The target is the daunorubicin ABC transporter ATPase from Halobacteria.

Target sequence: MTDETNESEIEESRANVRQTDAERSDHRSISTDNLTKEYDGTTAVDGLNLEVEPGTVYGFLGPNGAGKTTTIKMLTALIRPTSGSGRVAGISIIDREQLVEHIGYLPESPPIHEELTAREQLEYHGGLRGMGPAEIDERIESLLERLDLAADADDRIVTYSKGMRQKTGLIQAIMHEPDVVFLDEPTSGLDPRAARTVREVITELAASGTTVFLSTHILPVVERIATEVGILYEGELVEEGDPETLVERMETGDDSTLEDVFLDVTTTAE

Starting minibinder, the first template: MKIRFLISSFFNEKIRKVLEEDFKEAVSFVNELYNNGDDDVDDVLPDLTSEEPDFLLYLVYLWYDSILKFLSSVFE

A model of the two together, with the target as the first chain:
């Protein structure tokens, strides 16, 4: 049926251009529409509406228990939303098979085998990602050097500090060069030098065009590296905006909800 | 057999054994969720963040659709 061909040709032409432009502009973006997750009648994330532009470091700030990890798990398609929808890199979050190859994910505890060396772990992970042996060797050599792990790469991970384990997990999240990377508390509990190295790599990823979505309950992390901030409290996105403006508003206490967030997050480095 | 298991022929024996055990563990986990009488296994992963090892969740993240296809083929 080709009814309305004349009018439809004009509309189809405009719609096709908009669809093509949206797909190209969305390959590194994150968006949600009333994204919700409920567990046994308790709402963990309630009506979340996100718009994350390509190439930003989006800081998802909130106290522990605010719904940050649940949000990341929905956006990475590990769990399904109860209602609402989302798209990451132009792909619906319910299409896990397509989505997984375009994203990186670092959960709060790095997913590593302690009996392996870091090199062995990264070779294993690169193989899971379908990378060839030469590609794996080149990527992990570069990243191990950048994260100051090259000298330790052939030691068993069981001997690694928390910072060394987190760095290894970060390499796993980015070695396949994803369009969007999700980092759950990537610097929490790290010594200052390790935390700085991790923050520098995050900033470099964004400078190269990768979109970084990171969760944290530590306000200074947002202040140091986020280009945009979303504040999550009791499952709701209560504010979004420029890090400098939002931090000032939280500290002045002129908004009772932002004051509650300020009281519940960590306000000092370490 | 899944393509990612076939790729294991490029790894040394130690890594390949780890990969085989990881796949078995992930399959067992997803199969348990699928067989607990829930109609939608994606909706029944509610407490994985607080009590499941992050490594198991990461395996499920990477392998989930392959595991579902594998389980479907076994039960036909």
């Amino acid at each position: 049926m080709t009814d309305e061909t004349n009018e439809s040709e004009i509309e189809e032409s405009r719609a096709n251009v908009r669809q093509t432009d949206a797909e190209r502009s969305d390959h590194r973006s994150i968006s949600t529409d009333n994204l919700t997750k409920e567990y046994d009648g308790t709402t963990a994330v309630d009506g979340l509406n996100l718009e994350v532009e390509p190439g930003t470091v989006y800081g998802f700030l909130g106290p522990n228990g605010a719904g940050k990890t649940t949000t990341i798990k929905m956006l990475t398609a590990l769990i399904r939303p109860t209602s609402g929808s989302g798209r990451v890199a132009g792909i619906s979050i319910i299409d896990r098979e397509q989505l997984v190859e375009h994203i990186g994910y670092l959960p709060e505890s790095p997913p590593i085998h302690e009996e392996l060396t870091a090199r062995e772990q990264l070779e294993y992970h690169g193989g899971l990602r379908g990378m060839g042996p030469a590609e794996i060797d080149e990527r992990i050599e570069s990243l191990l050097e950048r994260l100051d792990l090259a000298a330790d790469a052939d030691d068993r991970i069981v001997t690694y500090s928390k910072g060394m384990r987190q760095k290894t997990g970060l390499i796993q999240a980015i070695m396949h060069e994803p369009d969007v990377v999700f980092l759950d508390e990537p610097t929490s509990g790290l010594d200052p030098r390790a935390a700085r190295t991790v923050r520098e790599v995050i900033t470099e990823l964004a400078a190269s065009g990768t979109t970084v979505f990171l969760s944290t309950h530590i306000l200074p992390v947002v202040e140091r590296i986020a280009t945009e901030v979303g504040i999550l409290y009791e499952g709701e996105l209560v504010e979004e905006g420029d890090p400098e403006t939002l931090v000032e508003r939280m500290e002045t206490g002129d908004d009772s909800t932002l004051e509650d967030v300020f009281l519940d997050v960590t306000t000092t480095a370490e | 057999m899944k393509i990612r298991f076939l790729i294991s022929s490029f790894f040394n024996e130690k890594i390949r054994k780890v990969l085989e055990e990881d796949f078995k563990e992930a399959v067992s986990f997803v199969n348990e969720l699928y067989n607990n009488g829930d109609d939608d296994v994606d909706d029944v992963l509610p407490d994985l963040t607080s009590e499941e090892p992050d490594f198991l969740l990461y395996l499920v993240y990477l392998w989930y659709d392959s595991i579902l296809k594998f389980l479907s083929s076994v039960f036909e």

All structures and binding outcomes here are computational estimates, and none has been measured.

## Mutant 1

Problem: What does D22N+L45R, in binder helices 2 and 3, do to the template?

Solution: The pair is predicted to impair binding, so the template stays. Binder Asp22 hydrogen-bonds to target His113 and Tyr124, while Leu45 grazes target Leu78 and Ile79. The mutant cannot be placed reliably. Weaker hydrogen bonds or a charge beside nonpolar residues could be responsible.

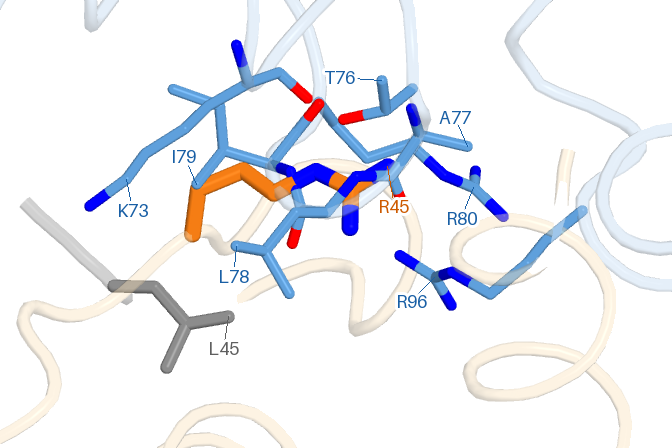
L45R laid onto the template's pose near target Leu78, Ile79 and Arg80, with the old side chain gray, the new one orange and target residues blue. The close-ups each come from a single predicted structure, whose polar contacts are dashed; the description keeps to bonds found in a majority of the models.

## Mutant 2

Problem: How does D43Y, in helix 3, fare?

Solution: It is computed to be neutral and is not kept. Binder Asp43 only brushes target Arg80, whereas Tyr43 rests against it. The binder shifts and its Phe55 meets target Tyr124, yet the added contacts bring no clear gain.

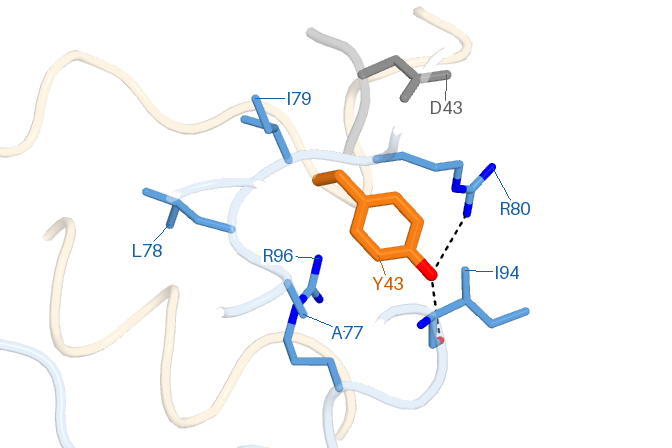
D43Y near target Arg80, with the old binder laid onto the new pose.

## Mutant 3

Problem: What follows from L19M, in helix 2?

Solution: This mutation is predicted to improve binding and enters the template. Both side chains lie against target Tyr124, but flexible methionine may let the binder settle differently. In the shifted pose, binder Val18 reaches target Tyr124, Leu62 meets target Leu128, and the Tyr61 backbone hydrogen-bonds to target Arg96.

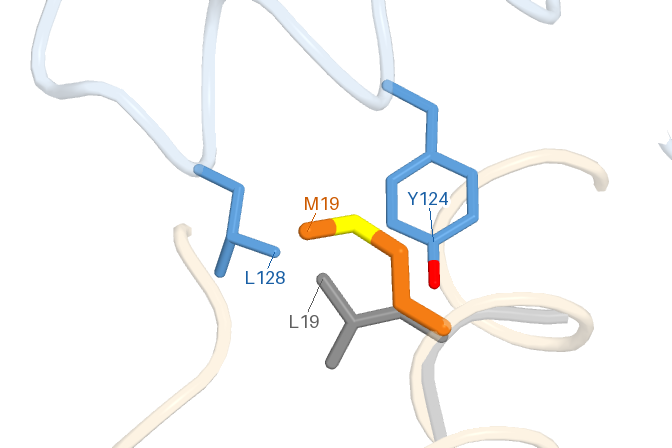
L19M beside target Tyr124 and Leu128.

## Mutant 4

Problem: What happens with L48N+Y61A, in helices 3 and 4?

Solution: The combination is computed to be unfavorable and is dropped. Binder Tyr61 nestles among target Leu78, Arg96, Val100, Ile103 and Tyr105 and hydrogen-bonds to Arg129. Alanine merely skims Leu78 and Arg96, and the pose moves. Binder position 48 is peripheral before and after, so the lost ring is the likelier cause, though it is not tested alone.

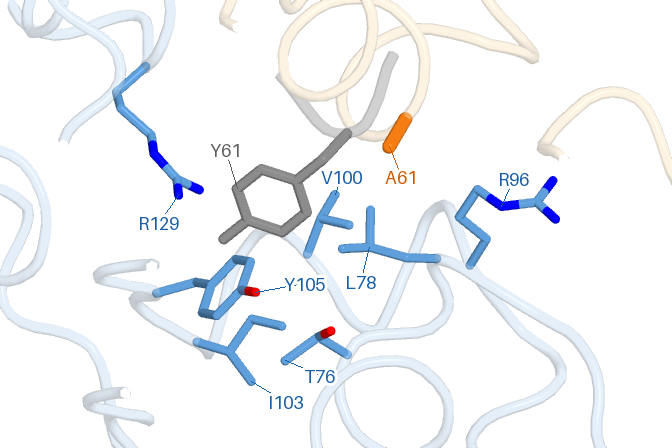
Y61A among target Leu78, Arg96, Val100, Ile103, Tyr105 and Arg129.

## Mutant 5

Problem: What is the effect of L57Y, in helix 4?

Solution: Predicted binding is about the same, and the template stands. Binder Leu57 lightly touches target Lys73 and Leu78, while tyrosine finds no lasting partner. Changes elsewhere may cancel: the binder's Glu51 backbone gains a hydrogen bond to target Lys73 as its Tyr61 backbone loses the bond to target Arg96.

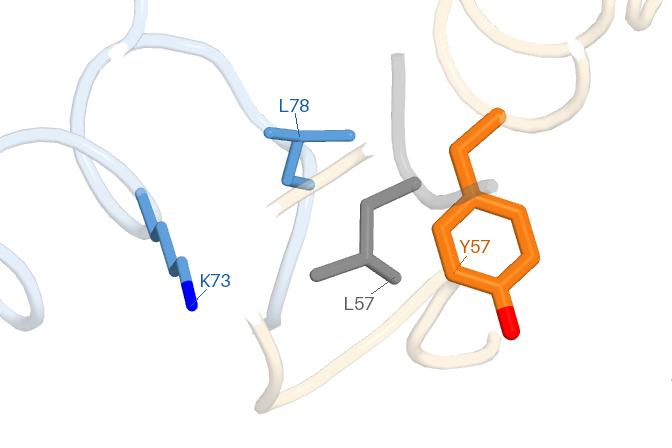
L57Y near target Lys73 and Leu78.

## Mutant 6

Problem: How does the template respond to D54N+L59E, in a loop and the adjoining helix 4?

Solution: The pair is predicted to impair binding severely and is discarded. Binder Asp54 forms a salt bridge with target Lys73, and Leu59 sits at the edge of target Tyr124. No dependable pose emerges for the mutant. Removing the bridging charge and partly burying a glutamate are both plausible costs.

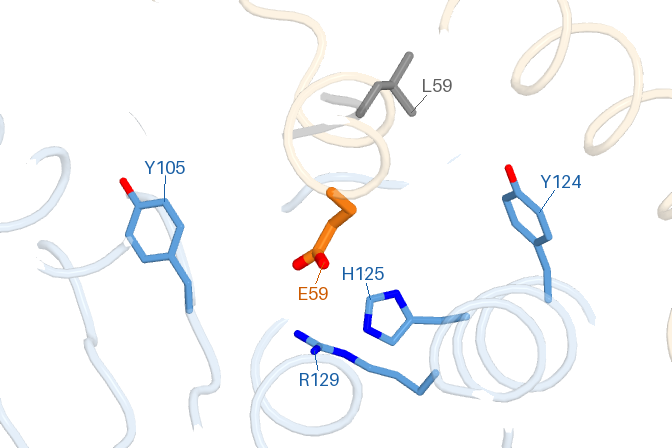
L59E near target Tyr105, Tyr124, His125 and Arg129.

## Mutant 7

Problem: Where does V60E+Y64D, both in helix 4, lead?

Solution: It is computed to be strongly unfavorable, leaving the template unchanged. Target Arg96 hydrogen-bonds to the backbone of binder Val60 and lies against binder Tyr64. Acids might seem natural partners for arginine, but the mutant's placement is uncertain. Perhaps charge cannot replace the ring's broad surface, although either mutation could be at fault.

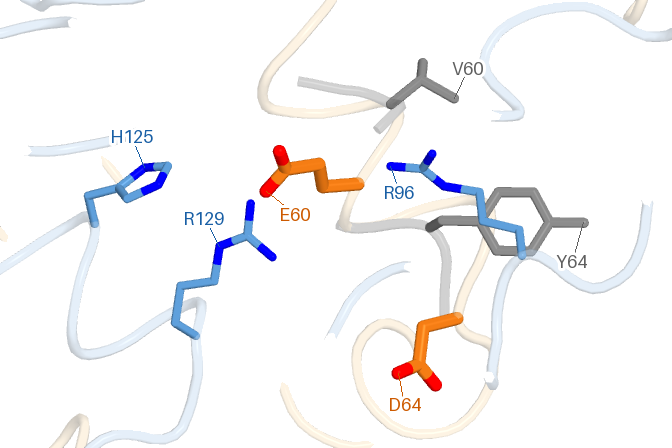
V60E+Y64D near target Arg96, His125 and Arg129.

## Mutant 8

Problem: What about Y64E alone?

Solution: A large loss of binding is predicted, so Tyr64 stays. Without that ring against target Arg96, the binder has no convincing pose. This isolates position 64: glutamate probably offers too little packing surface, and nearby target Glu97 may repel it.

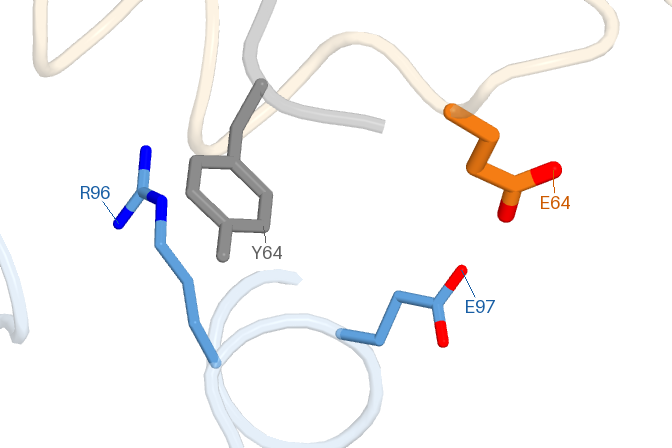
Y64E laid onto the template's pose beside target Arg96 and Glu97.

## Mutant 9

Problem: What comes of Y61V+Y64D, about a helical turn apart?

Solution: This mutant is computed to be highly unfavorable and is set aside. It removes both the binder's Tyr61 ring from the patch around target Leu78 and Val100 and its Tyr64 ring from target Arg96. The new contacts cannot be assigned, but the result fits a need for aromatic bulk here.

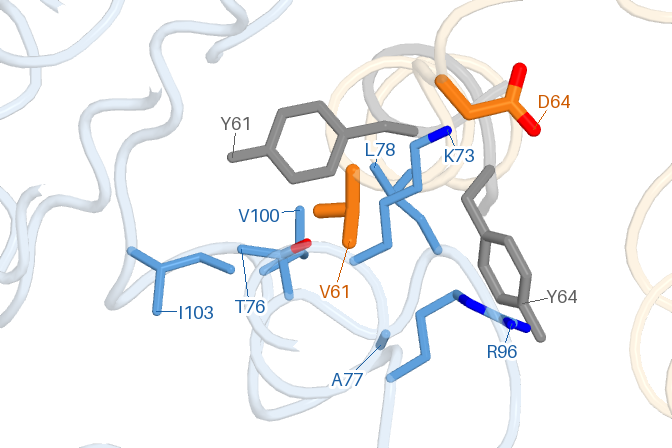
Y61V+Y64D near target Leu78, Arg96 and Val100.

## Mutant 10

Problem: How does F11R+D42F, in a loop and helix 3, compare with the template?

Solution: Predicted to improve binding, it becomes the new template. Binder Asp42 has no stable partner, whereas Phe42 lies against target Leu78 and Arg96, surfaces suited to a ring. Arg11 gives up the contacts of Phe11 with target Glu123 and Gly127. The pose also shifts, bringing binder Leu6 onto target Gly127 and Leu128. The new packing may explain the gain, but neither mutation can be credited alone.

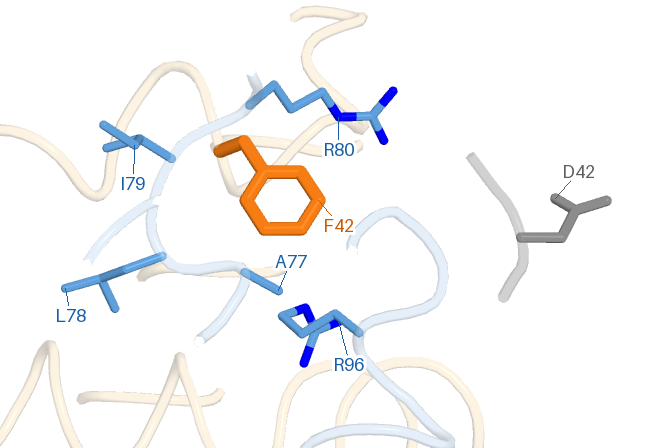
D42F near target Leu78 and Arg96, with the old binder laid onto the new pose.

## Mutant 11

Problem: What does V60I, in helix 4, do?

Solution: It is computed to be favorable and is carried forward. In the current pose, neither valine nor isoleucine makes lasting contact with the target, so the contacts do not explain the gain.

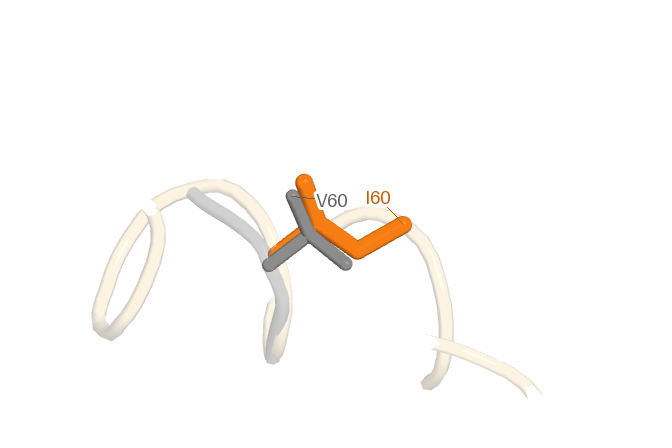
V60I, with no target residue near enough to draw.

## Mutant 12

Problem: What results from the loop mutations F10M+E52A?

Solution: Together they are predicted to improve binding, and both join the template. Binder Phe10 touches target Glu123, Tyr124 and Gly127, of which Met10 keeps only Gly127. Binder Glu52 hydrogen-bonds to the backbone of target Glu108 but sits near the negative charges of Glu108 and Asp184. Alanine leaves these contacts behind, possibly relieving repulsion. Meanwhile, binder Arg11 meets target Pro133 and forms a salt bridge with Asp137. Each mutation's share remains unknown.

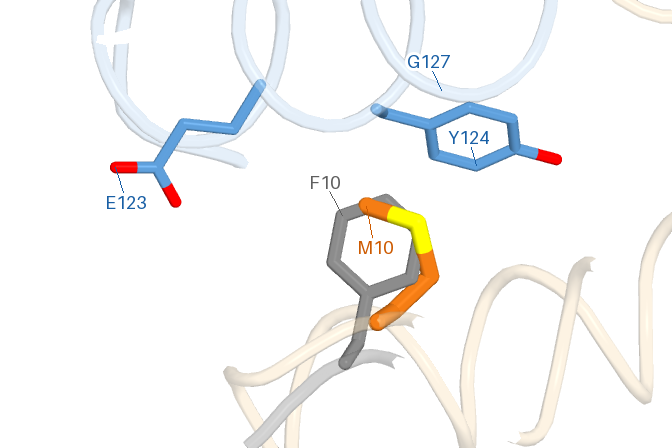
F10M beside target Glu123, Tyr124 and Gly127.

## Mutant 13

Problem: How does M19P, in helix 2, turn out?

Solution: It is computed to be very unfavorable, and Met19 is retained. Methionine rests on target Tyr124, while the proline mutant yields no trustworthy pose. Proline is shorter and lacks a backbone amide hydrogen, so it probably both sacrifices packing and distorts the helix.

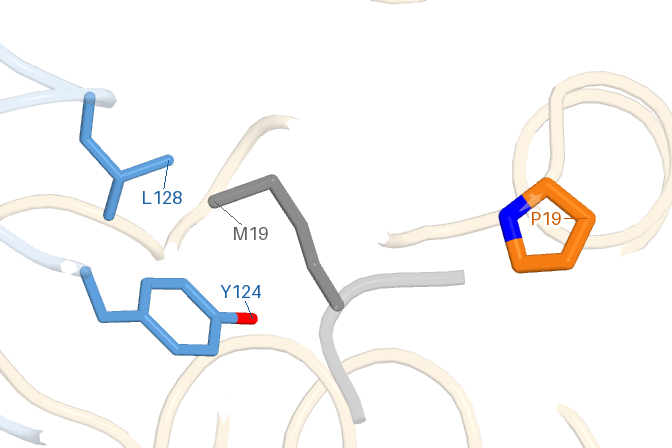
M19P laid onto the template's pose near target Tyr124 and Leu128.

## Mutant 14

Problem: What should we expect from E21R+L62F, in helices 2 and 4?

Solution: The pair is predicted to impair binding and is not adopted. Unlike the unengaged Glu21, binder Arg21 forms a salt bridge with target Glu115. Phe62 presses on target Val100, His125 and Arg129, which Leu62 only brushes. However, packing is lost between binder Asp22 and target Tyr124, Phe42 and target Leu78, and Phe55 and target Ile112. These losses may outweigh the local gains.

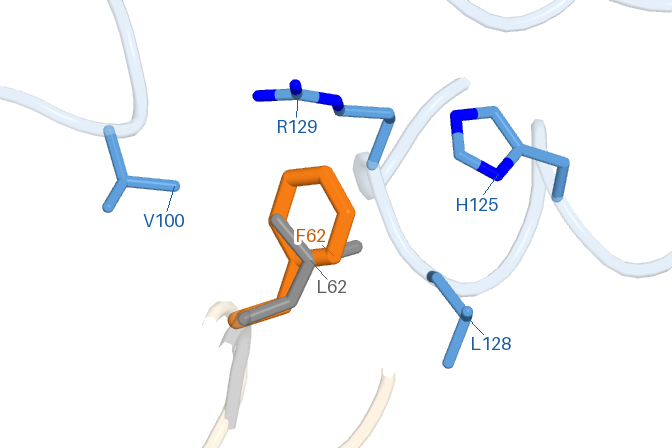
L62F in the double mutant, near target Val100, His125, Leu128 and Arg129.

## Mutant 15

Problem: And what does L62F do by itself?

Solution: It is computed to be strongly unfavorable, so the template holds. Phe62 lies against target His125 and Arg129, and binder Asp22, Phe42 and Phe55 lose the same packing as in the double mutant. The rigid ring seems to disturb the wider fit. The double mutant's milder outcome suggests that E21R partly compensates there.

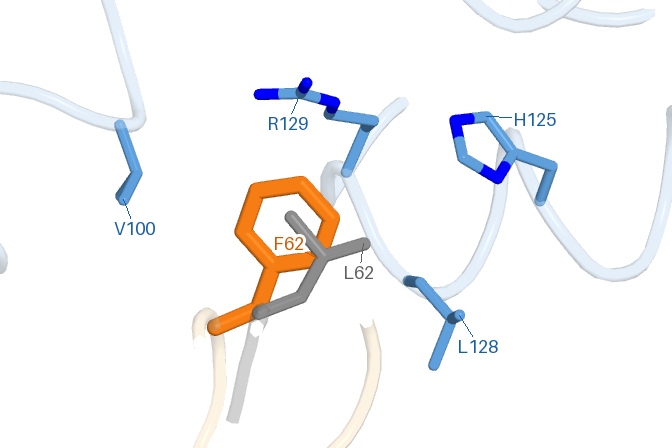
L62F alone, near target Val100, His125, Leu128 and Arg129.

## What the predictions favor

The best design carries F10M+F11R+L19M+D42F+E52A+V60I. Its interface is confidently modelled, and it is predicted to bind far better than the starting design.

Final sequence: MKIRFLISSMRNEKIRKVMEEDFKEAVSFVNELYNNGDDDVFDVLPDLTSEAPDFLLYLIYLWYDSILKFLSSVFE

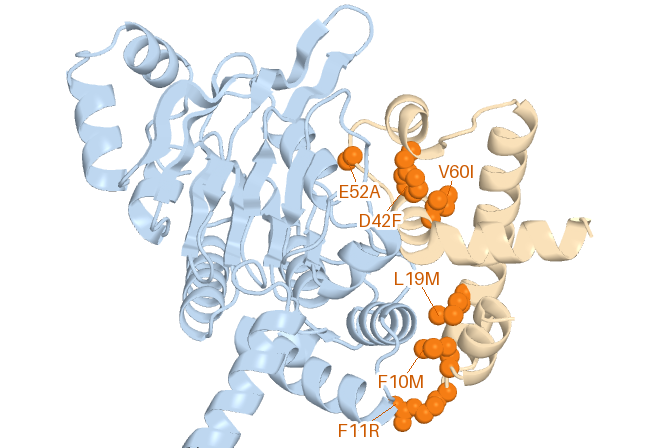
The final complex, with the target pale blue, the binder pale orange and the mutated side chains as orange spheres.

The predictions favor aromatic rings around target Leu78, Arg96 and Val100, supplied by binder Phe42, Tyr61 and Tyr64. Around target Tyr124 and Leu128, they favor hydrophobic side chains, including binder Leu6, Ile15, Phe55, Leu59 and Trp63, with methionine preferred at position 19. Leucine suits position 62, and isoleucine is preferred at 60 without a direct contact.

Polar partners complete the modelled interface: binder Asp22 hydrogen-bonds to target His113 and Tyr124, while binder Arg11, Lys14 and Asp40 pair with target Asp137, Glu120 and Arg80, respectively.

The predictions most clearly disfavor proline at binder position 19, phenylalanine at 62 and an acid at 64. Paired mutations also suggest avoiding small residues at 61, acids at 52, 59 and 60, and loss of the aspartates at 22 and 54. Overall, they favor preserving the fit across both packing patches over adding contacts at any one spot.